Researcher: The target is a GIPC GH2 domain-containing protein from Muroidea, possibly just one domain of it: MHYLVILSLKPSEAKAKAIEKVDDLLELYMGIRDIDLATTMFEAGKDKRNPDEFAVALDETLGDFAFPDEFVFDVWGAIGDAKQGR

The starting design is an 82-residue minibinder: SEREEVEEMIELVEEALRSGEELLRTASEVAFRLVQLFREEYGDVAAEAMIKAYKYKASDEEIKEMLREFLEILRELRRRLQ

The two are predicted to dock like this:
Amino acid sequence: MHYLVILSLKPSEAKAKAIEKVDDLLELYMGIRDIDLATTMFEAGKDKRNPDEFAVALDETLGDFAFPDEFVFDVWGAIGDAKQGR
Amino acid sequence: SEREEVEEMIELVEEALRSGEELLRTASEVAFRLVQLFREEYGDVAAEAMIKAYKYKASDEEIKEMLREFLEILRELRRRLQ
Repeated sequence: MHYLVILSLKPSEAKAKAIEKVDDLLELYMGIRDIDLATTMFEAGKDKRNPDEFAVALDETLGDFAFPDEFVFDVWGAIGDAKQGR
Repeated sequence: SEREEVEEMIELVEEALRSGEELLRTASEVAFRLVQLFREEYGDVAAEAMIKAYKYKASDEEIKEMLREFLEILRELRRRLQ
């Protein structure tokens, strides 16, 4: 066993960290914590290439909810970090 | 300014109630702004409205009632802001 440890997170750990961060963002912007909603947002964005595609997916998944642009970009950042094992 | 933000929100709510269109979008927009601008006084009220709208699948009539409550809040804020 020559390489034992990579400092990046396992996929499941990165996902859990991202969902927790999305839940933190929900509290910051909406004043609520809702892990199920945070999970829904993560799942909607995990296979998207850019924040514009993510915004469209949110609209399709959650309806005409008017999320602020800053919130959408912050959530996109959390998903991107998870994709990179961070 | 806070007064200009409140005036914009009043316009949005009045239009949504008049037309019956964009109810959820308007309610969520106003709730987000209330959390951002008036968190200590109205953040909890706004958050409760969002939970009802999203999680409990509020009907159009329930969303209209939320908008009427928001409108009363906004008109009181307008009265206080010079």

Where do they meet?

Modeller: Every structure and binding effect here is a computed prediction, not a measurement. The site spans the target's Glu27 to Leu37 and Gly63 to Glu70, mixing greasy side chains, acids and accessible backbone. From the binder's second helix, Leu24 touches the target's Phe65, Arg25 forms a salt bridge with Asp64, and Phe32 lies between the two stretches. From its third helix, Met50 and Tyr54 also meet Phe65, and Lys55 pairs with Asp34.

Researcher: Suppose the first step swaps the binder's Arg39 to Phe. Would that be an upgrade for binding?

Modeller: No, a large predicted downgrade. Arg39, in the third helix, hydrogen bonds to the backbone of the target's Leu28. A phenyl ring cannot donate that bond, and the mutant has no reliable placement on the target.

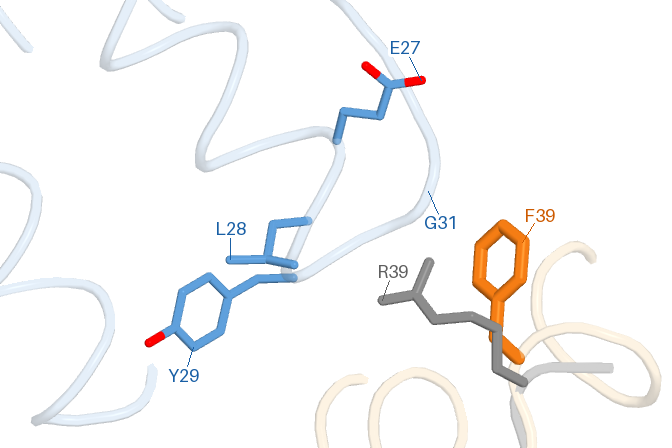
Arg39 to Phe near the target's Glu27, Leu28, Tyr29 and Gly31, with the old side chain gray, the new one orange and target residues blue. Each close-up shows one of several predicted models, with close polar atoms joined by dashes; the text counts only contacts that most of the models share.

Researcher: Briefly: the binder's Glu48 to Lys, and binding?

Modeller: Impairs it, by prediction. Neither residue keeps up any contact with the target from this third-helix position, so the contacts don't explain the loss.

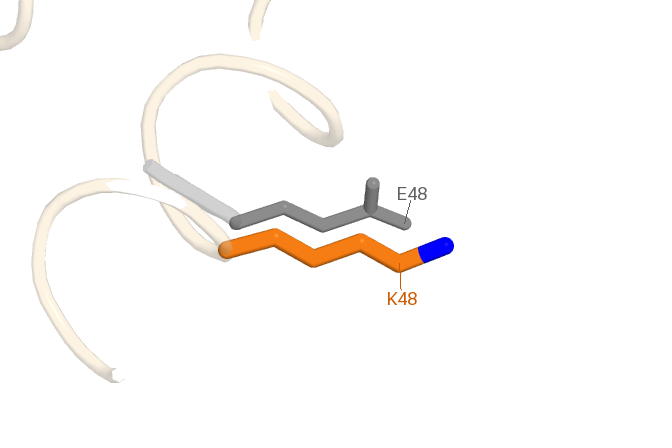
Glu48 to Lys, with no target residue near enough to draw.

Researcher: Is it true that the binder's Ile51 to Leu would leave binding unaffected?

Modeller: No, predicted binding drops. Ile51, in the third helix, rests against the target's Ile32, whereas Leu meets the charged Asp34, a poorer partner for a hydrocarbon. The binder's Phe32 also loses touch with the target's Phe65, Ala66 and Phe67. Shape seems to matter even between equally sized side chains.

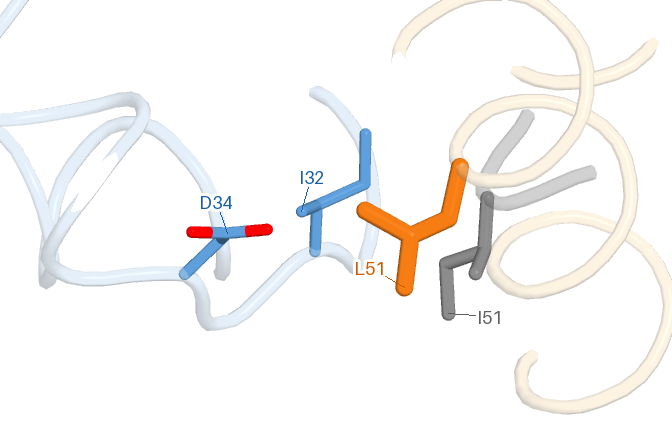
Ile51 to Leu beside the target's Ile32 and Asp34.

Researcher: Would the binder's Glu29 to Pro be an upgrade?

Modeller: No, a downgrade in the prediction. Glu29 only grazes the target's Ala66, yet with Pro the docking becomes uncertain. Proline lacks the backbone NH that a helix needs, so it may distort the second helix.

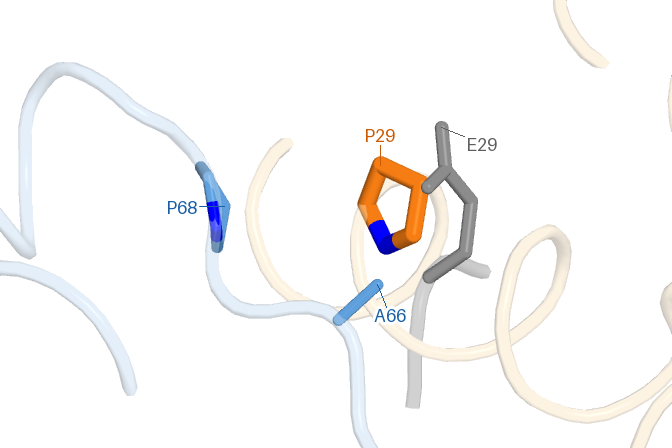
Glu29 to Pro near the target's Ala66 and Pro68.

Researcher: What does the binder's Arg39 to His do to binding?

Modeller: It is predicted to impair it severely, leaving no dependable arrangement of the complex. His can donate a hydrogen bond, but it is shorter than Arg and usually uncharged. Taken with Phe, this suggests that bonding to the target's Leu28 backbone calls for arginine's reach, and perhaps its charge.

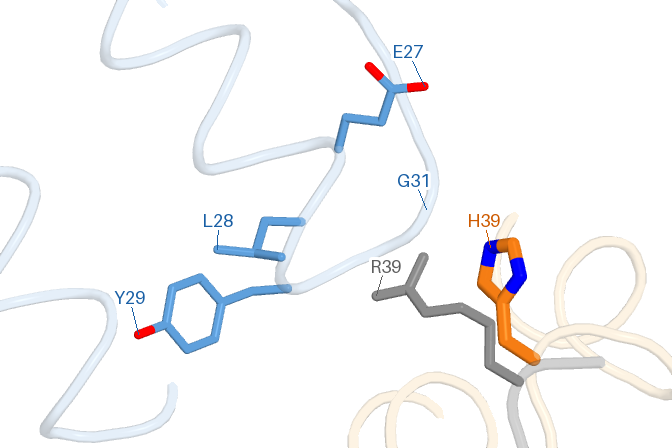
Arg39 to His near the target's Glu27, Leu28, Tyr29 and Gly31.

Researcher: Would binding be unaffected by the binder's Phe32 to Leu?

Modeller: No, it is expected to drop sharply. Phe32 spreads across the target's Tyr29, Met30 and Phe65 through Pro68. Leu is hydrophobic too, but smaller and not flat, so it probably cannot cover that patch. The mutant finds no convincing position.

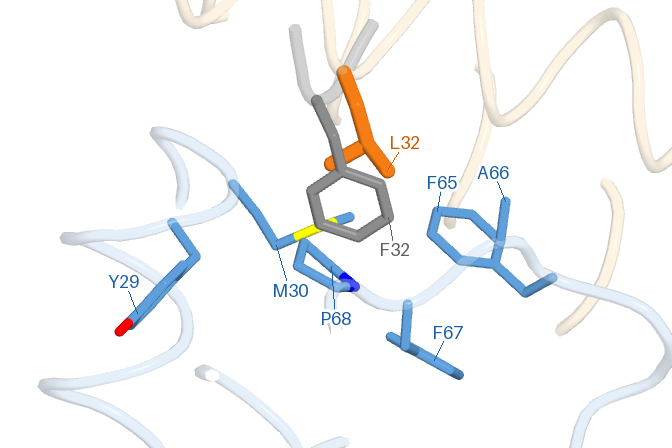
Phe32 to Leu among the target's Tyr29, Met30, Phe65, Ala66, Phe67 and Pro68.

Researcher: Suppose the binder takes Arg25 to Gln together with Ser28 to Thr. An upgrade?

Modeller: No, a large modelled downgrade, with the placement left in doubt. In the second helix, Arg25 pairs with the target's Asp64, while Ser28 touches Phe65 and hydrogen bonds to the Ala66 backbone. Gln removes the charge and Thr adds a methyl group close to the target. Either could be responsible.

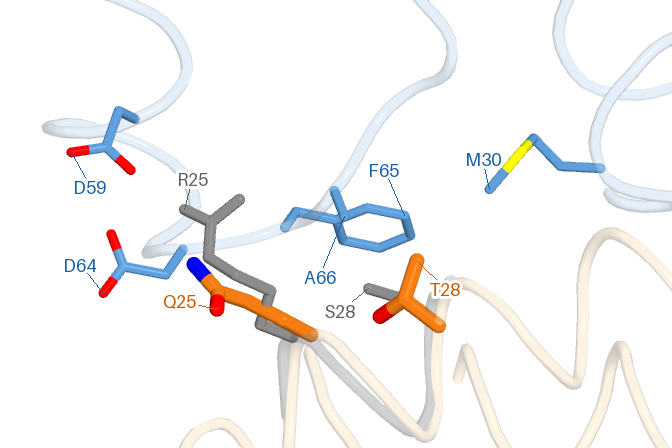
Arg25 to Gln and Ser28 to Thr near the target's Met30, Asp64, Phe65 and Ala66.

Researcher: Briefly: the binder's Glu29 to Asp?

Modeller: It improves predicted binding, and Asp29 enters the baseline. Both acids just brush the target's Ala66 and differ only by a methylene, so the contacts offer no clear reason for the gain.

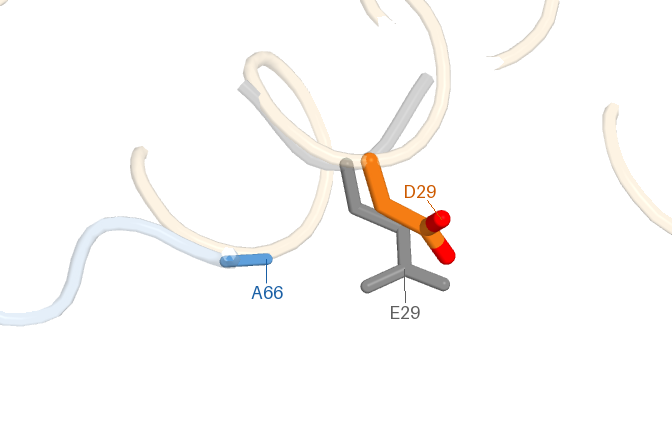
Glu29 to Asp beside the target's Ala66.

Researcher: Is it true that the binder's Phe32 to His would make no difference?

Modeller: No, computed binding falls steeply, and the binder has no well-defined position. His keeps a flat ring, but a smaller, polar one. Alongside Leu, it suggests that the patch around the target's Tyr29, Met30 and Phe67 needs both size and hydrophobicity.

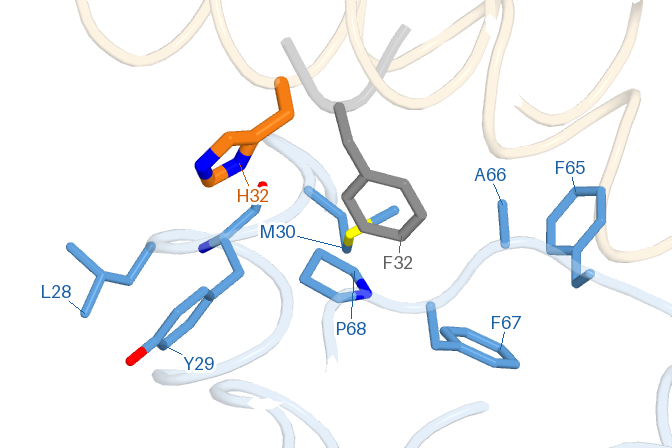
Phe32 to His among the target's Tyr29, Met30, Phe65, Phe67 and Pro68.

Researcher: Would the binder's Arg25 to Asp plus Ala47 to Thr be an upgrade?

Modeller: No, a large downgrade is predicted, with no trustworthy docking. Asp25 would put a negative charge where Arg paired with the target's Asp64. Ala47, in the third helix, sits against the target's Gly31, where branched Thr may be crowded. This step cannot separate the two effects.

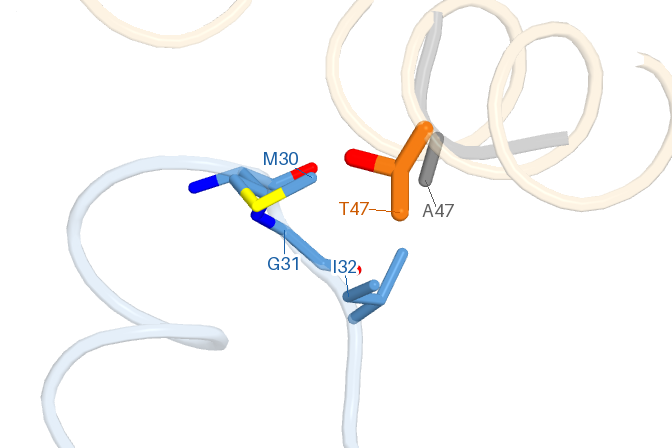
Ala47 to Thr, laid onto the earlier design's pose, by the target's Met30, Gly31 and Ile32.

Researcher: And the binder's Ala47 to Ser, on its own?

Modeller: Essentially no predicted effect, so Ala stays. In place of Ala's contact with the target's Gly31, Ser hydrogen bonds to the backbone of Met30 and Gly31 and touches Ile32. Those bonds may only repay the cost of taking a hydroxyl out of water.

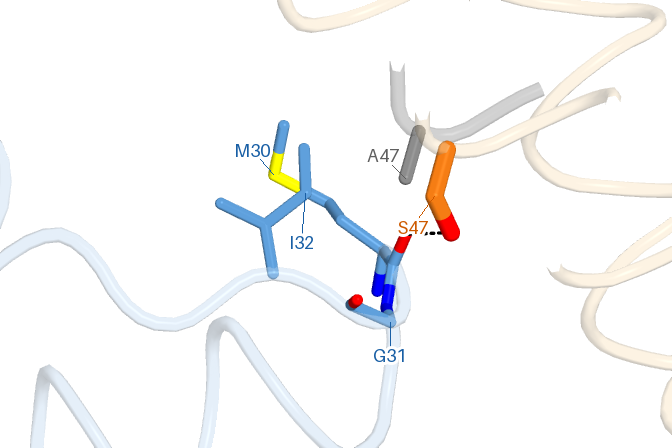
Ala47 to Ser by the target's Met30, Gly31 and Ile32.

Researcher: Would the binder's Ser28 to Glu leave binding as it is?

Modeller: No, modelled binding drops, and the binder docks differently. Ser sits by the target's Phe65 and Ala66, whereas Glu ends up against Phe73, hydrogen bonded to Trp76. A longer, charged side chain probably does not fit the original spot.

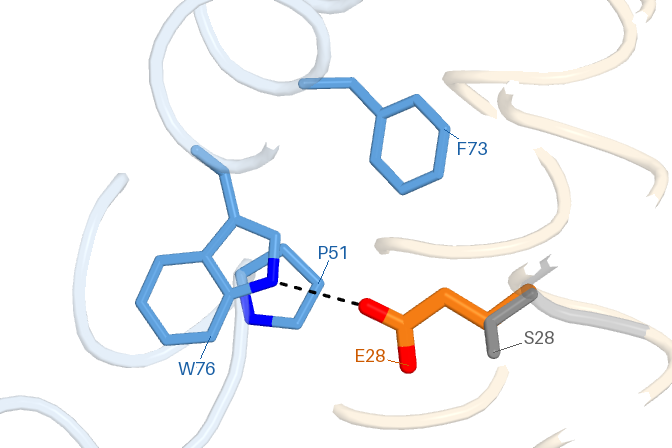
Ser28 to Glu, with the old binder laid onto the new pose, near the target's Pro51, Phe73 and Trp76.

Researcher: Suppose someone swaps the binder's Ser28 to Lys and Phe32 to Met. An upgrade?

Modeller: No, a large predicted downgrade, without a credible placement. Lys puts a long chain where little Ser bonds to the target's backbone, and flexible Met replaces the ring lying on Tyr29 and Met30. Each position has already suffered from single mutations, so both may contribute.

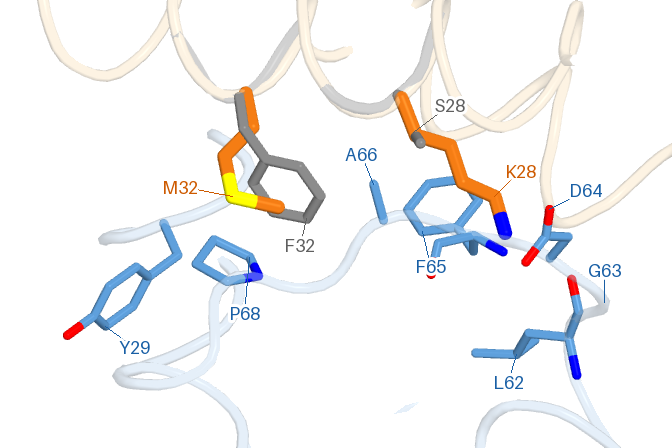
Ser28 to Lys and Phe32 to Met, laid onto the earlier design's pose, near the target's Tyr29, Asp64, Phe65, Ala66 and Pro68.

Researcher: Briefly: the binder's Asp29 back to Glu, with Val35 to Ala?

Modeller: That pair impairs predicted binding greatly. Position 29 still skims the target's Ala66, and Ala35, in the second helix, touches Met30 as Val did. The binder's Ser28 gains contact with Ala66, but its Arg25 stops nestling against Asp64, its Phe32 leaves Tyr29, and its Gln36 loses a bond to the Leu28 backbone. Undoing Asp29 presumably costs something, and the smaller Ala may loosen the fit further.

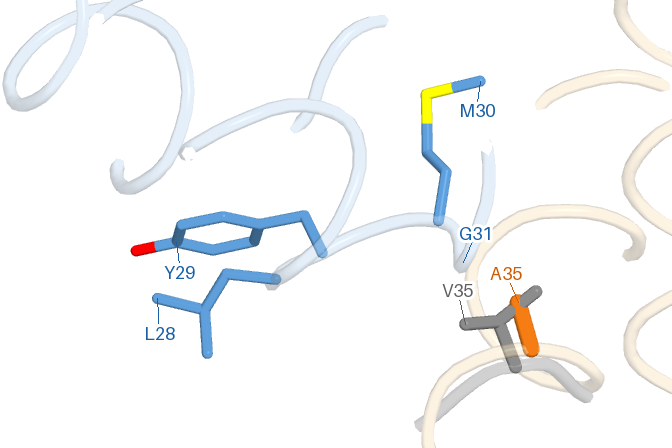
Val35 to Ala near the target's Leu28, Tyr29, Met30 and Gly31.

Researcher: With Asp29 in the baseline, would the binder's Phe32 to Leu leave binding unaffected?

Modeller: No, the prediction again falls sharply, and the docking is again uncertain. Asp29 does not appear to make up for losing the ring's broad contact with the target.

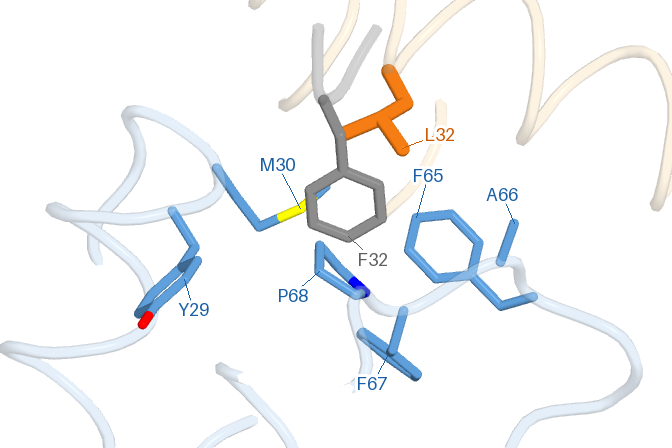
Phe32 to Leu surrounded by the target's Tyr29, Met30, Phe65, Ala66, Phe67 and Pro68.

Researcher: Would the binder's Leu24 to Phe be an upgrade?

Modeller: Yes, a predicted upgrade, and Phe24 joins Asp29 in the baseline. Both side chains lie against the target's Asp64 and Phe65, but the broader ring may cover them better. The binder's Arg25 gains a hydrogen bond to the Phe65 backbone, and both it and Asp29 settle against Ala66. In exchange, the binder's Phe32 loses the target's Tyr29, and its Met50 and Tyr54 lose Met30.

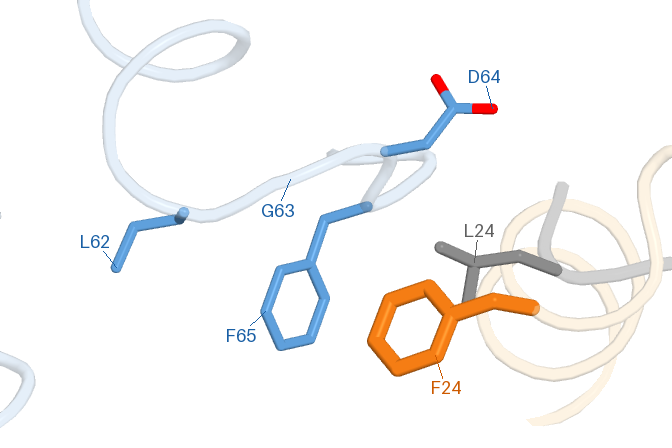
Leu24 to Phe beside the target's Leu62, Gly63, Asp64 and Phe65.

Researcher: What about the binder's Asp29 to Lys with Val35 to Arg?

Modeller: They improve modelled binding, and both are kept. Lys29 touches the target's Ala66, as Asp did. Arg35 retains Val's contacts with Tyr29 and Met30, adding a salt bridge to Glu27 and hydrogen bonds to the Glu27 and Leu28 backbone. That chemistry suits an acidic site, although neither mutation is tested alone.

Elsewhere, the binder's Arg25 gives up its Asp64 salt bridge and moves its backbone bond from the target's Phe65 to Gly63. The binder's Ser28 bonds to the Phe65 backbone, its Phe32 regains Tyr29, and its Glu22 no longer sits near the like-charged Asp64.

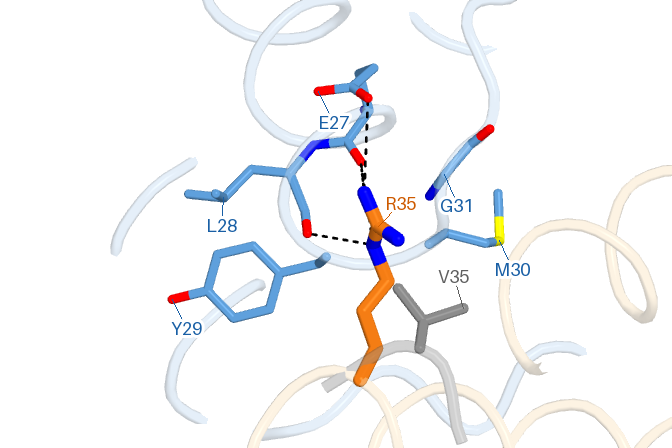
Val35 to Arg near the target's Glu27, Leu28, Tyr29, Met30 and Gly31.

Researcher: Which design is best overall?

Modeller: The one carrying Leu24 to Phe, Glu29 to Lys and Val35 to Arg. It is predicted to bind far better than the start, with a confidently modelled interface: SEREEVEEMIELVEEALRSGEELFRTASKVAFRLRQLFREEYGDVAAEAMIKAYKYKASDEEIKEMLREFLEILRELRRRLQ

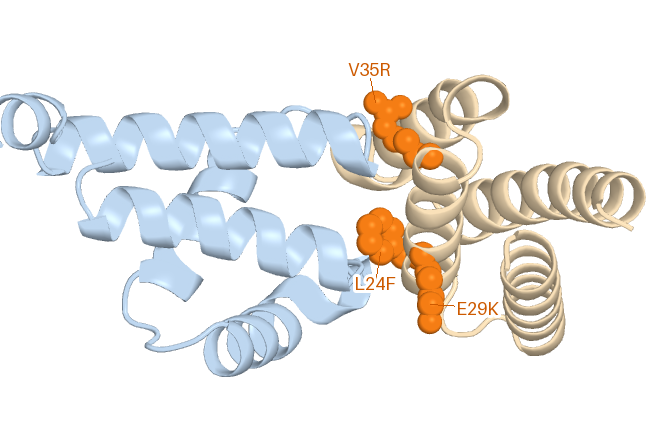
The whole final complex, with the target pale blue, the binder pale orange and side chains that differ from the start as orange spheres.

Researcher: So what does this target want from a binder?

Modeller: The predictions favor a hydrophobic center with long, positive side chains around it. On the binder, that means Phe32 over the target's Tyr29, Met30, Phe67 and Pro68, and Phe24 against Asp64 and Phe65, with Met50 and Tyr54 also meeting Phe65. Arg39 should reach the target's Leu28 backbone. The best design also has Arg35 at the target's Glu27, Lys29 at Ala66, Arg25 at Gly63 and Lys55 at Asp34, though their separate contributions are unresolved.

Where the binder approaches the target's backbone, the predictions favor small residues: Ser at 28, and Ala or Ser at 47. They argue against smaller or polar replacements for the binder's Phe32, rings in place of Arg39, long charged residues at 28, proline at 29, Leu for Ile51 and Lys for Glu48.